A tryptophan on a strand of the target, with a phenylalanine beside it, marked out a largely hydrophobic site on this SRPBCC family protein from an unclassified Streptomyces. A two-helix minibinder was modelled against it. Structures and outcomes here were computed, so every verdict on binding is a prediction rather than a measurement.

Target sequence: MGTVHAKASGSASAQLVWERYAVYRHWAQWAPQITAVDAPGERIAPGARGTVSSWFGVTVRFRIDDVDETGHTWSWQVRLGPLKVRLLHAVTPTAEGALTTLTLRGPWIVIAPYTPLARLALRRLVRGGRSALPGR

Starting binder: LLTLSEGEVIRAAMRYFKLIARYVKRYRRKRKKKKGGGEEAAAEAAAEWEELAEELRRLWEEAAEA

The two are predicted to dock like this:
């Protein structure tokens, strides 16, 4: 078992970054590996369960644990075959836009090779730009 | 490690996901095969995950050196 901390800063506002996290249909816009999300409702909510489809038919099951819409933090778990990974996200406003952080907890053999992709996804998540959409 | 471009990160990650796809399918097949439990199938899948992890670490190191 291991822990990885990752962060990224960018020009998107904290509110925009939060909407990109909170609304399932945005996940495929900033996370390169995500092709589809199947979950109840439009937004993350405590206890919600769903699936993420990725490249080559890889599918992970997930459960949303905690969501703090005001504090802009949330946590969730994903299952990948027999393995489980726990994720904790936070968003903080900055003078230039926002900082987001991710804590990954799980088997090193899974989280270490995933980390460069996770860092790339966080950099995309905090970019301001034309693909930035309201969370409605 | 040397700095990788976004394209290099994505290509390496796609190789990783291909290997994951193979082993996840094998894990699911073994679980379906055994009624009432998957303890032995889960142990075999875990050993195969260890083999996958070694190969993926090597692939990541090769991509970082490219």
């Amino acid at each position: 078992m291991g822990t990885v901390h990752a962060k990224a800063s960018g020009s998107a506002s904290a509110q925009l970054v939060w909407e990109r996290y909170a609304v399932y249909r945005h996940w495929a816009q900033w996370a390169p590996q995500i092709t589809a999300v199947d979950a109840p409702g439009e937004r993350i909510a405590p206890g919600a369960r769903g699936t993420v489809s990725s490249w080559f038919g890889v599918t992970v099951r997930f459960r949303i644990d905690d969501v703090d819409e005001t504090g802009h933090t949330w946590s969730w778990q994903v299952r990948l075959g027999p393995l489980k990974v726990r994720l904790l996200h936070a968003v903080t406003p900055t003078a230039e836009g926002a900082l987001t952080t991710l804590t990954l907890r799980g088997p090193w053999i899974v989280i270490a090779p995933y980390t460069p992709l996770a860092r790339l996804a966080l950099r995309r998540l905090v970019r301001g730009g034309r693909s930035a959409l309201p969370g409605r | 490690l040397l700095t990788l471009s976004e394209g290099e990160v994505i290509r390496a990650a796609m190789r990783y996901f291909k290997l994951i796809a193979r082993y996840v399918k094998r894990y699911r097949r073994k679980r379906k095969k055994k009624k009432g439990g998957g303890e032995e199938a889960a142990a075999e899948a875990a050993a195969e995950w260890e083999e996958l992890a070694e190969e993926l670490r090597r692939l990541w190191e090769e991509a970082a050196e490219a």

The binder's first helix lay between the target's Trp55 and Phe56 on one side and its helical Pro113, Pro116, Leu117 and Leu120 on the other. The second helix contributed Trp49 and Trp60. All replacements were in the binder, each candidate being built on the running best and compared with it.

The first candidate changed Val9 to Ile and Ala21 to Val, both in the first helix, and was predicted to diminish binding sharply. Val9 had rested on target Pro116 and Leu120, while Ala21 had only grazed target Phe56 and Val58. Either larger side chain might have crowded the interface, but the model found no reliable placement to inspect.

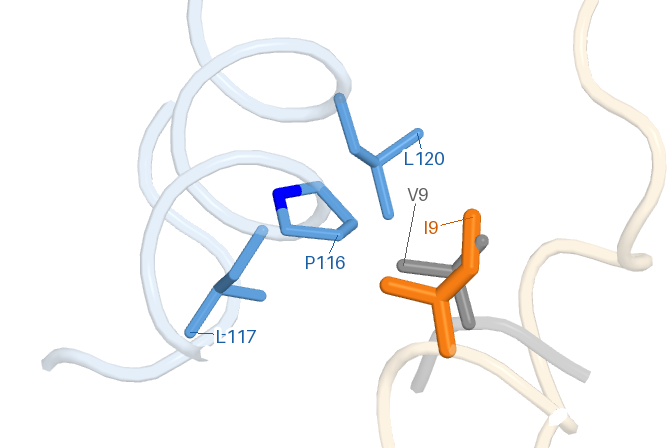
Val9 to Ile near target Pro116, Leu117 and Leu120, with the old side chain gray, the new one orange and target residues blue. These views use one predicted model apiece and draw its polar contacts as dashes; the text follows the consensus of the predictions, so the two can differ.

With Ala13 to Thr, Met14 to Lys and Arg57 to Leu, the modelled interface deteriorated badly. Ala13 had sat against target Trp55 and Leu117, and Met14 against Trp55 and Phe56; Arg57, in the second helix, had no lasting contact. The binder could no longer be placed with confidence, leaving the cause open.

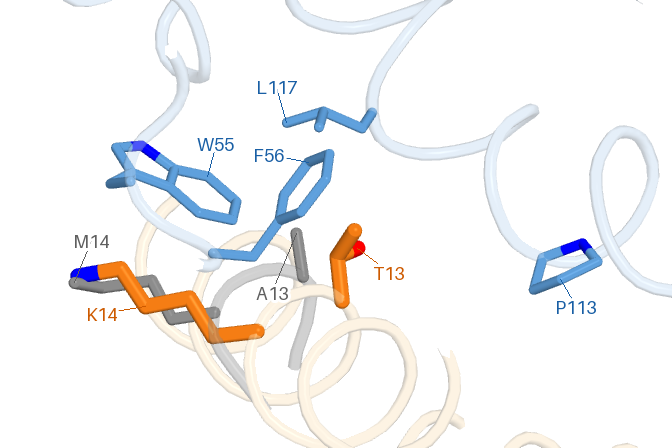
Ala13 to Thr and Met14 to Lys, with target Trp55, Phe56, Pro113 and Leu117.

Val9 to Ala with Tyr27 to Leu came out behind in the prediction. Alanine kept target Pro116 but lost Leu120, and leucine gave up the tyrosine's contact with the target loop at Gly81 and Pro82. The binder shifted, its Glu6 trading salt bridges to target Arg124 and Arg127 for one to Arg123. Smaller side chains probably loosened both ends of the helix.

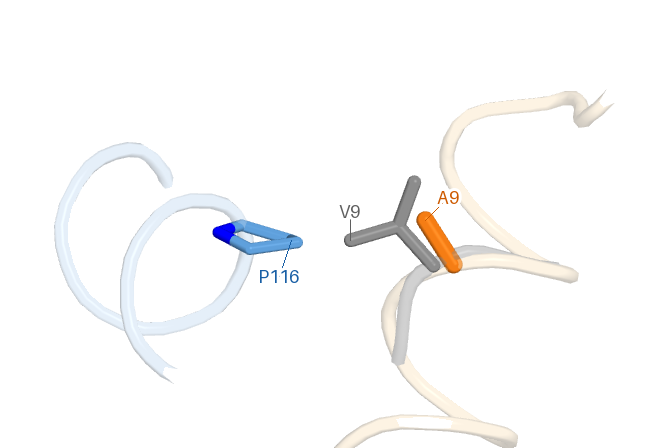
Val9 to Ala beside target Pro116, with the old binder laid onto the new pose.

Ile10 to Thr, Ala21 to Gln and Trp60 to Phe together scored far below the running best. Ile10 had covered target Trp55 and Leu120, and Trp60 had lain over target Pro113 and Pro116. No trustworthy pose emerged, though a polar threonine and a smaller ring would both offer less hydrophobic surface.

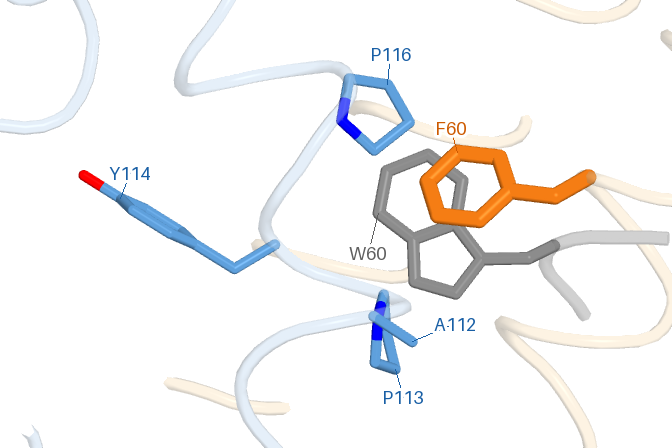
Trp60 to Phe near target Ala112, Pro113, Tyr114 and Pro116, with the variant laid onto the earlier pose.

Pairing Ala13 to Thr with Tyr27 to His was predicted to diminish binding greatly. The pose was again uncertain. Threonine's branched side chain may have fitted poorly between target Trp55 and Leu117, or histidine may have covered the target's Gly81 and Pro82 less well than tyrosine.

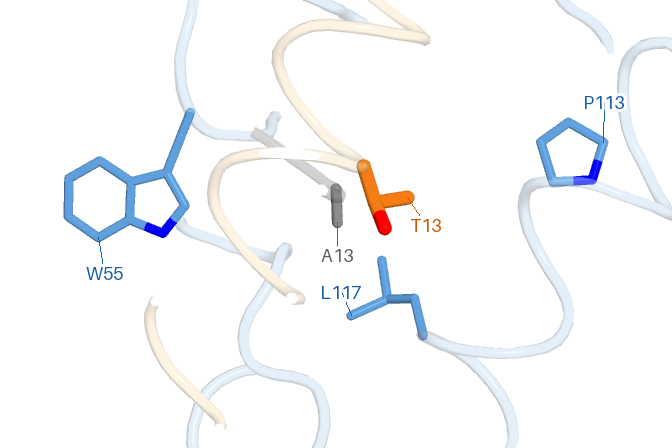
Ala13 to Thr among target Trp55, Pro113 and Leu117.

Ala13 to Thr with Leu56 to Gln also came out behind in the prediction, though less severely, and gave no dependable pose. Binder Leu56, in the second helix, had made no steady target contact. Suspicion therefore grew around the recurring threonine, although it was never tested alone.

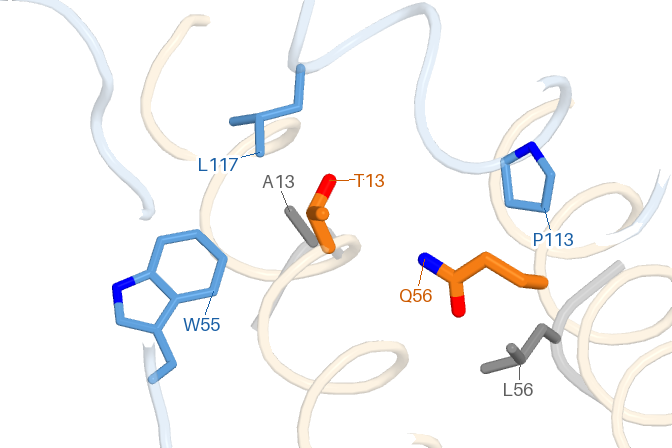
Ala13 to Thr and Leu56 to Gln, with target Trp55, Pro113 and Leu117.

The next candidate, Ala12 to Tyr with Met14 to Lys, was predicted to boost binding greatly. Ala12 had made no steady contact, whereas tyrosine reached target Pro113 and Pro116 and hydrogen-bonded to the Pro113 backbone. Lysine kept methionine's contacts with target Trp55 and Phe56, presumably through its aliphatic stem. Binder Tyr23 and Trp49 also picked up target Leu83 and Pro107, respectively. Aromatic rings stack well on proline, making the tyrosine the likelier contributor, but the replacements were not separated. Both were carried forward.

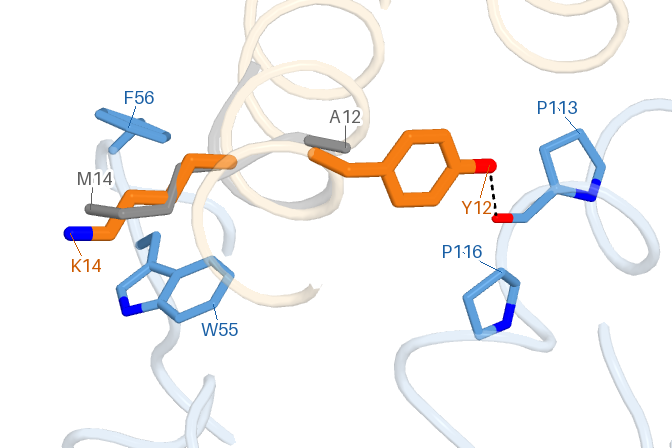
Met14 to Lys and Ala12 to Tyr, with target Trp55, Phe56, Pro113 and Pro116.

Glu6 to Gln with Ala13 to Gly scored about level with the running best, which stayed in place. Glutamine still touched target Leu120 but lost both salt bridges, and glycine only brushed target Trp55 and Leu117. The charge pairs thus appeared dispensable, perhaps because water competes for them.

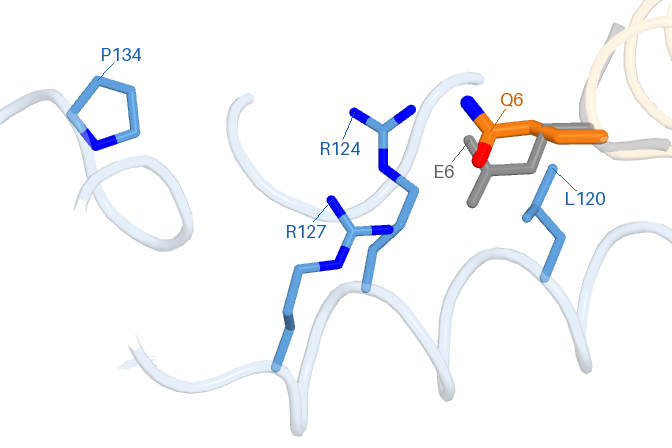
Glu6 to Gln near target Leu120, Arg124 and Arg127.

The modelled interface deteriorated markedly with Ala53 to Gly, Leu56 to Gln and Ala63 to Phe, all in the second helix. In the running best, Leu56 had come to rest on target Ile109 and Val110; glutamine left them for Pro113. Glycine lost a faint contact with target Ile109, and phenylalanine found no steady partner. Losing the hydrophobic leucine, with a helix-weakening glycine nearby, was a plausible cause.

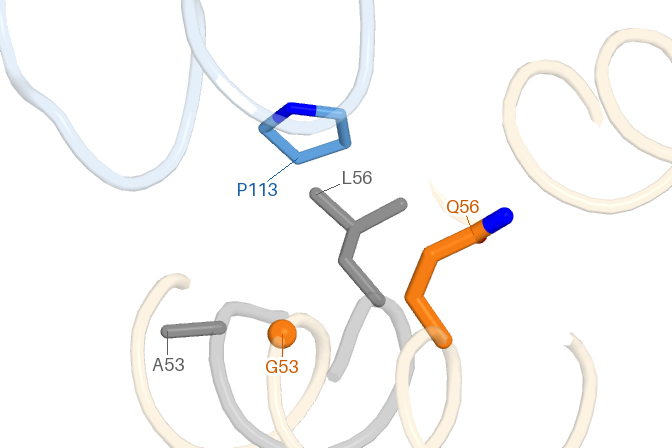
Leu56 to Gln and Ala53 to Gly near target Pro113, with the old binder laid onto the new pose.

Glu6 to Asp, Val9 to Ile and Tyr16 to Ala came out far behind in the prediction. Aspartate switched its salt bridge to target Arg123, and isoleucine added a contact with target Leu117. Tyr16, in the middle of the first helix, had lain on target Pro113 and Tyr114 and hydrogen-bonded to the Val110 backbone; alanine scarcely reached Pro113. Binder Tyr12 lost its hydrogen bond too, so disruption of the two tyrosines seemed the best explanation.

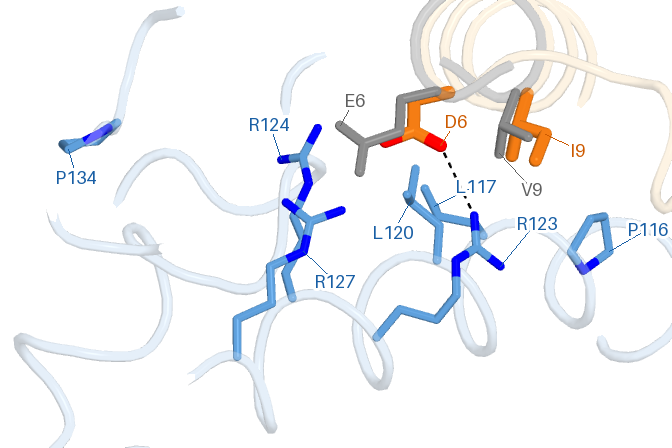
Glu6 to Asp and Val9 to Ile, with target Pro116, Leu117, Leu120, Arg123, Arg124 and Arg127.

A candidate combining Glu6 to Ile, Tyr12 to Asp and Tyr27 to Leu scored far below the running best and could not be positioned reliably. It removed the salt bridges and the rings covering target Pro113, Pro116 and Pro82. A short, charged aspartate was probably a poor partner for the prolines.

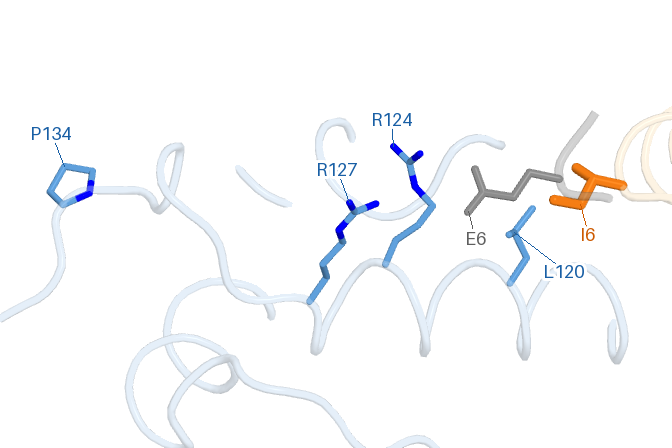
Glu6 to Ile near target Leu120, Arg124 and Arg127.

Glu6 to Tyr, Tyr16 to Trp and Ile20 to Thr were predicted to diminish binding substantially. Tyr6 kept target Leu120 without the salt bridges. Tryptophan lay on target Val110, Pro113 and Tyr114 but lacked the backbone hydrogen bond. Threonine retained target Leu80 and added Val58, placing a hydroxyl among hydrophobic groups, while binder Tyr23 lost target Pro82 and Leu83. Ring size alone apparently did not substitute for Tyr16, though the other replacements could have been responsible.

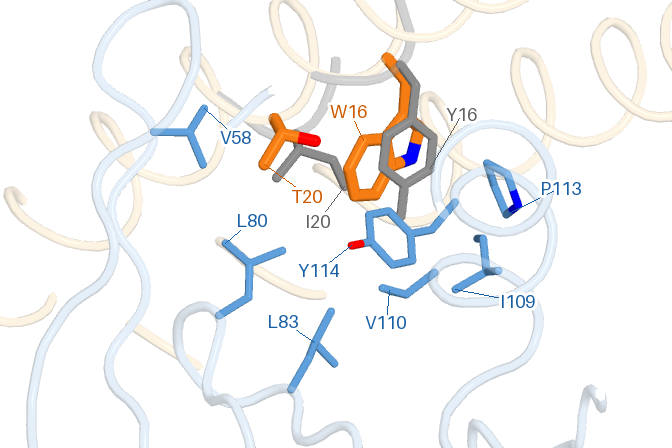
Tyr16 to Trp and Ile20 to Thr, with target Val58, Leu80, Val110, Pro113 and Tyr114.

Glu6 to Gln with Lys14 to Tyr left predicted binding essentially unchanged and was not kept. Glutamine again gave up the salt bridges, and tyrosine met target Trp55 and Phe56 just as lysine had. Position 14 seemed to accept quite different long side chains.

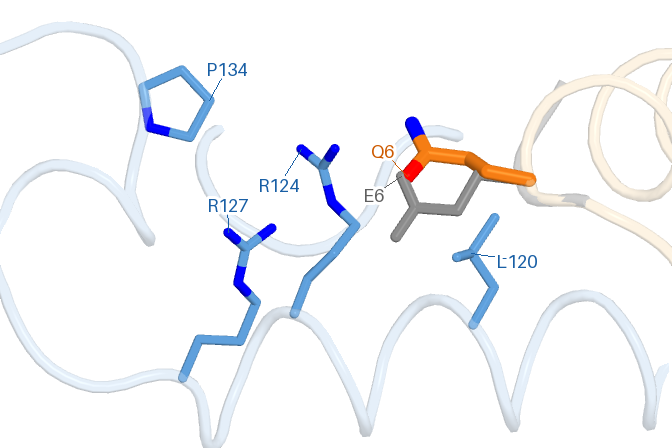
Glu6 to Gln, with target Leu120, Arg124 and Arg127.

With Ala13 to Ser, Phe17 to Ile and Ala63 to Phe, the modelled interface improved. Serine kept target Trp55 and Leu117. Isoleucine, central in the first helix, held target Trp55, Phe56 and Leu117 but relinquished Gln33, Ser54, Val58 and Tyr114. This time Phe63 reached target Pro116. Binder Ala21 and Val24 settled onto target Val58, and Lys25 hydrogen-bonded to the target's Phe56 backbone. A smaller residue at 17 may have let the helix seat more closely, but no replacement could be credited alone. All three were carried forward.

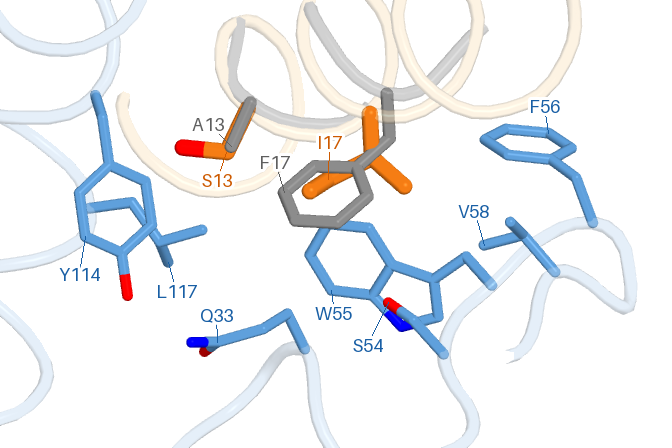
Phe17 to Ile and Ala13 to Ser, with target Trp55, Phe56, Val58, Tyr114 and Leu117.

Glu6 to Ile, Ala21 to Arg and Val24 to Phe came out far behind in the prediction, with no credible pose. Ala21 had been touching target Val58, and Val24 both Val58 and Leu80. Much bulkier residues there probably obstructed the helix's approach.

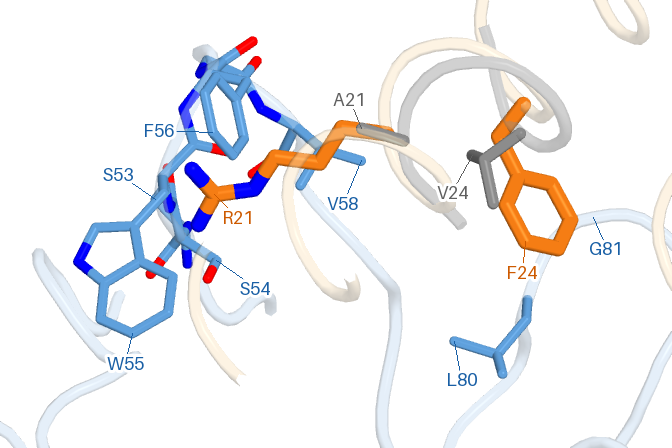
Val24 to Phe and Ala21 to Arg near target Phe56, Val58 and Leu80, with the variant laid onto the earlier pose.

Ser13 to Thr with Ile17 to Phe scored far below the running best. Threonine still touched target Trp55 and Leu117, but phenylalanine lost both, lying on Phe56 and Tyr114. Binder Tyr12 lost its hydrogen bond and target Pro116, and Val24 left target Val58. Extra bulk on successive helical turns may have wedged the surfaces apart.

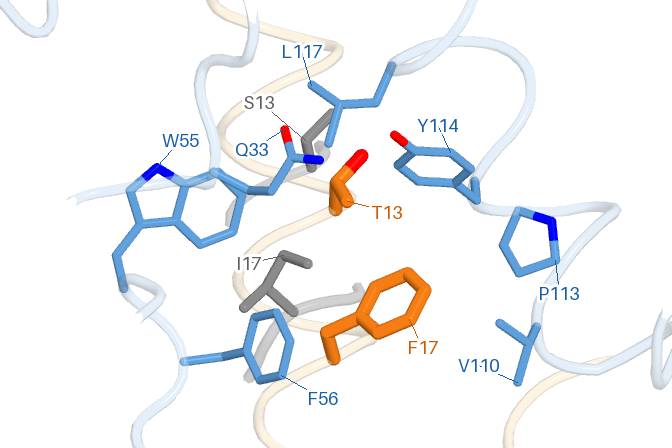
Ile17 to Phe and Ser13 to Thr, with target Trp55, Phe56, Pro113, Tyr114 and Leu117.

The best design overall carried Ala12 to Tyr, Ala13 to Ser, Met14 to Lys, Phe17 to Ile and Ala63 to Phe. It scored far above the start, with a confidently predicted interface.

Final binder: LLTLSEGEVIRYSKRYIKLIARYVKRYRRKRKKKKGGGEEAAAEAAAEWEELAEELRRLWEEFAEA

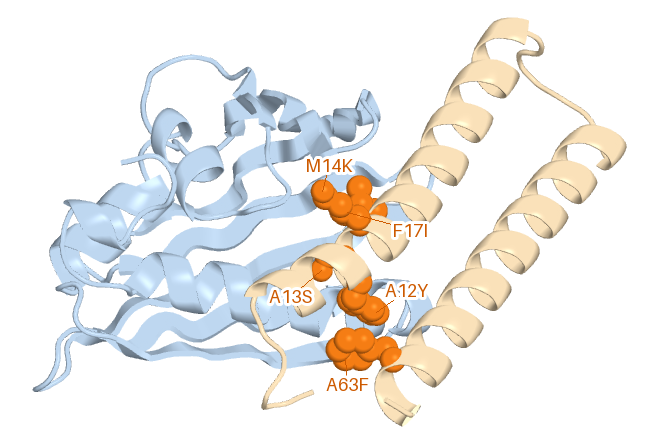
The final complex, with the target pale blue, the binder pale orange and side chains that differ from the start as orange spheres.

For this target, the predictions favored aromatic cover over the helical prolines: binder Tyr12 and Tyr16, each also hydrogen-bonding to the target backbone, supported by Trp60 and Phe63. Against target Trp55 and Leu117 they favored a small residue at binder position 13 and isoleucine at 17. Hydrophobic Val9, Ile10, Ile20 and Leu56, compact Ala21 and Val24, and Tyr27 over the target's Pro82 loop completed the preferred surface. Position 14 tolerated lysine or tyrosine, and position 6 could trade its charge for glutamine. Although replacements were only tested in combination, the predictions argued against threonine at 13, added bulk at 21 or 24, polar substitutes for the hydrophobic contacts, and removal of the tyrosines at 12, 16 or 27.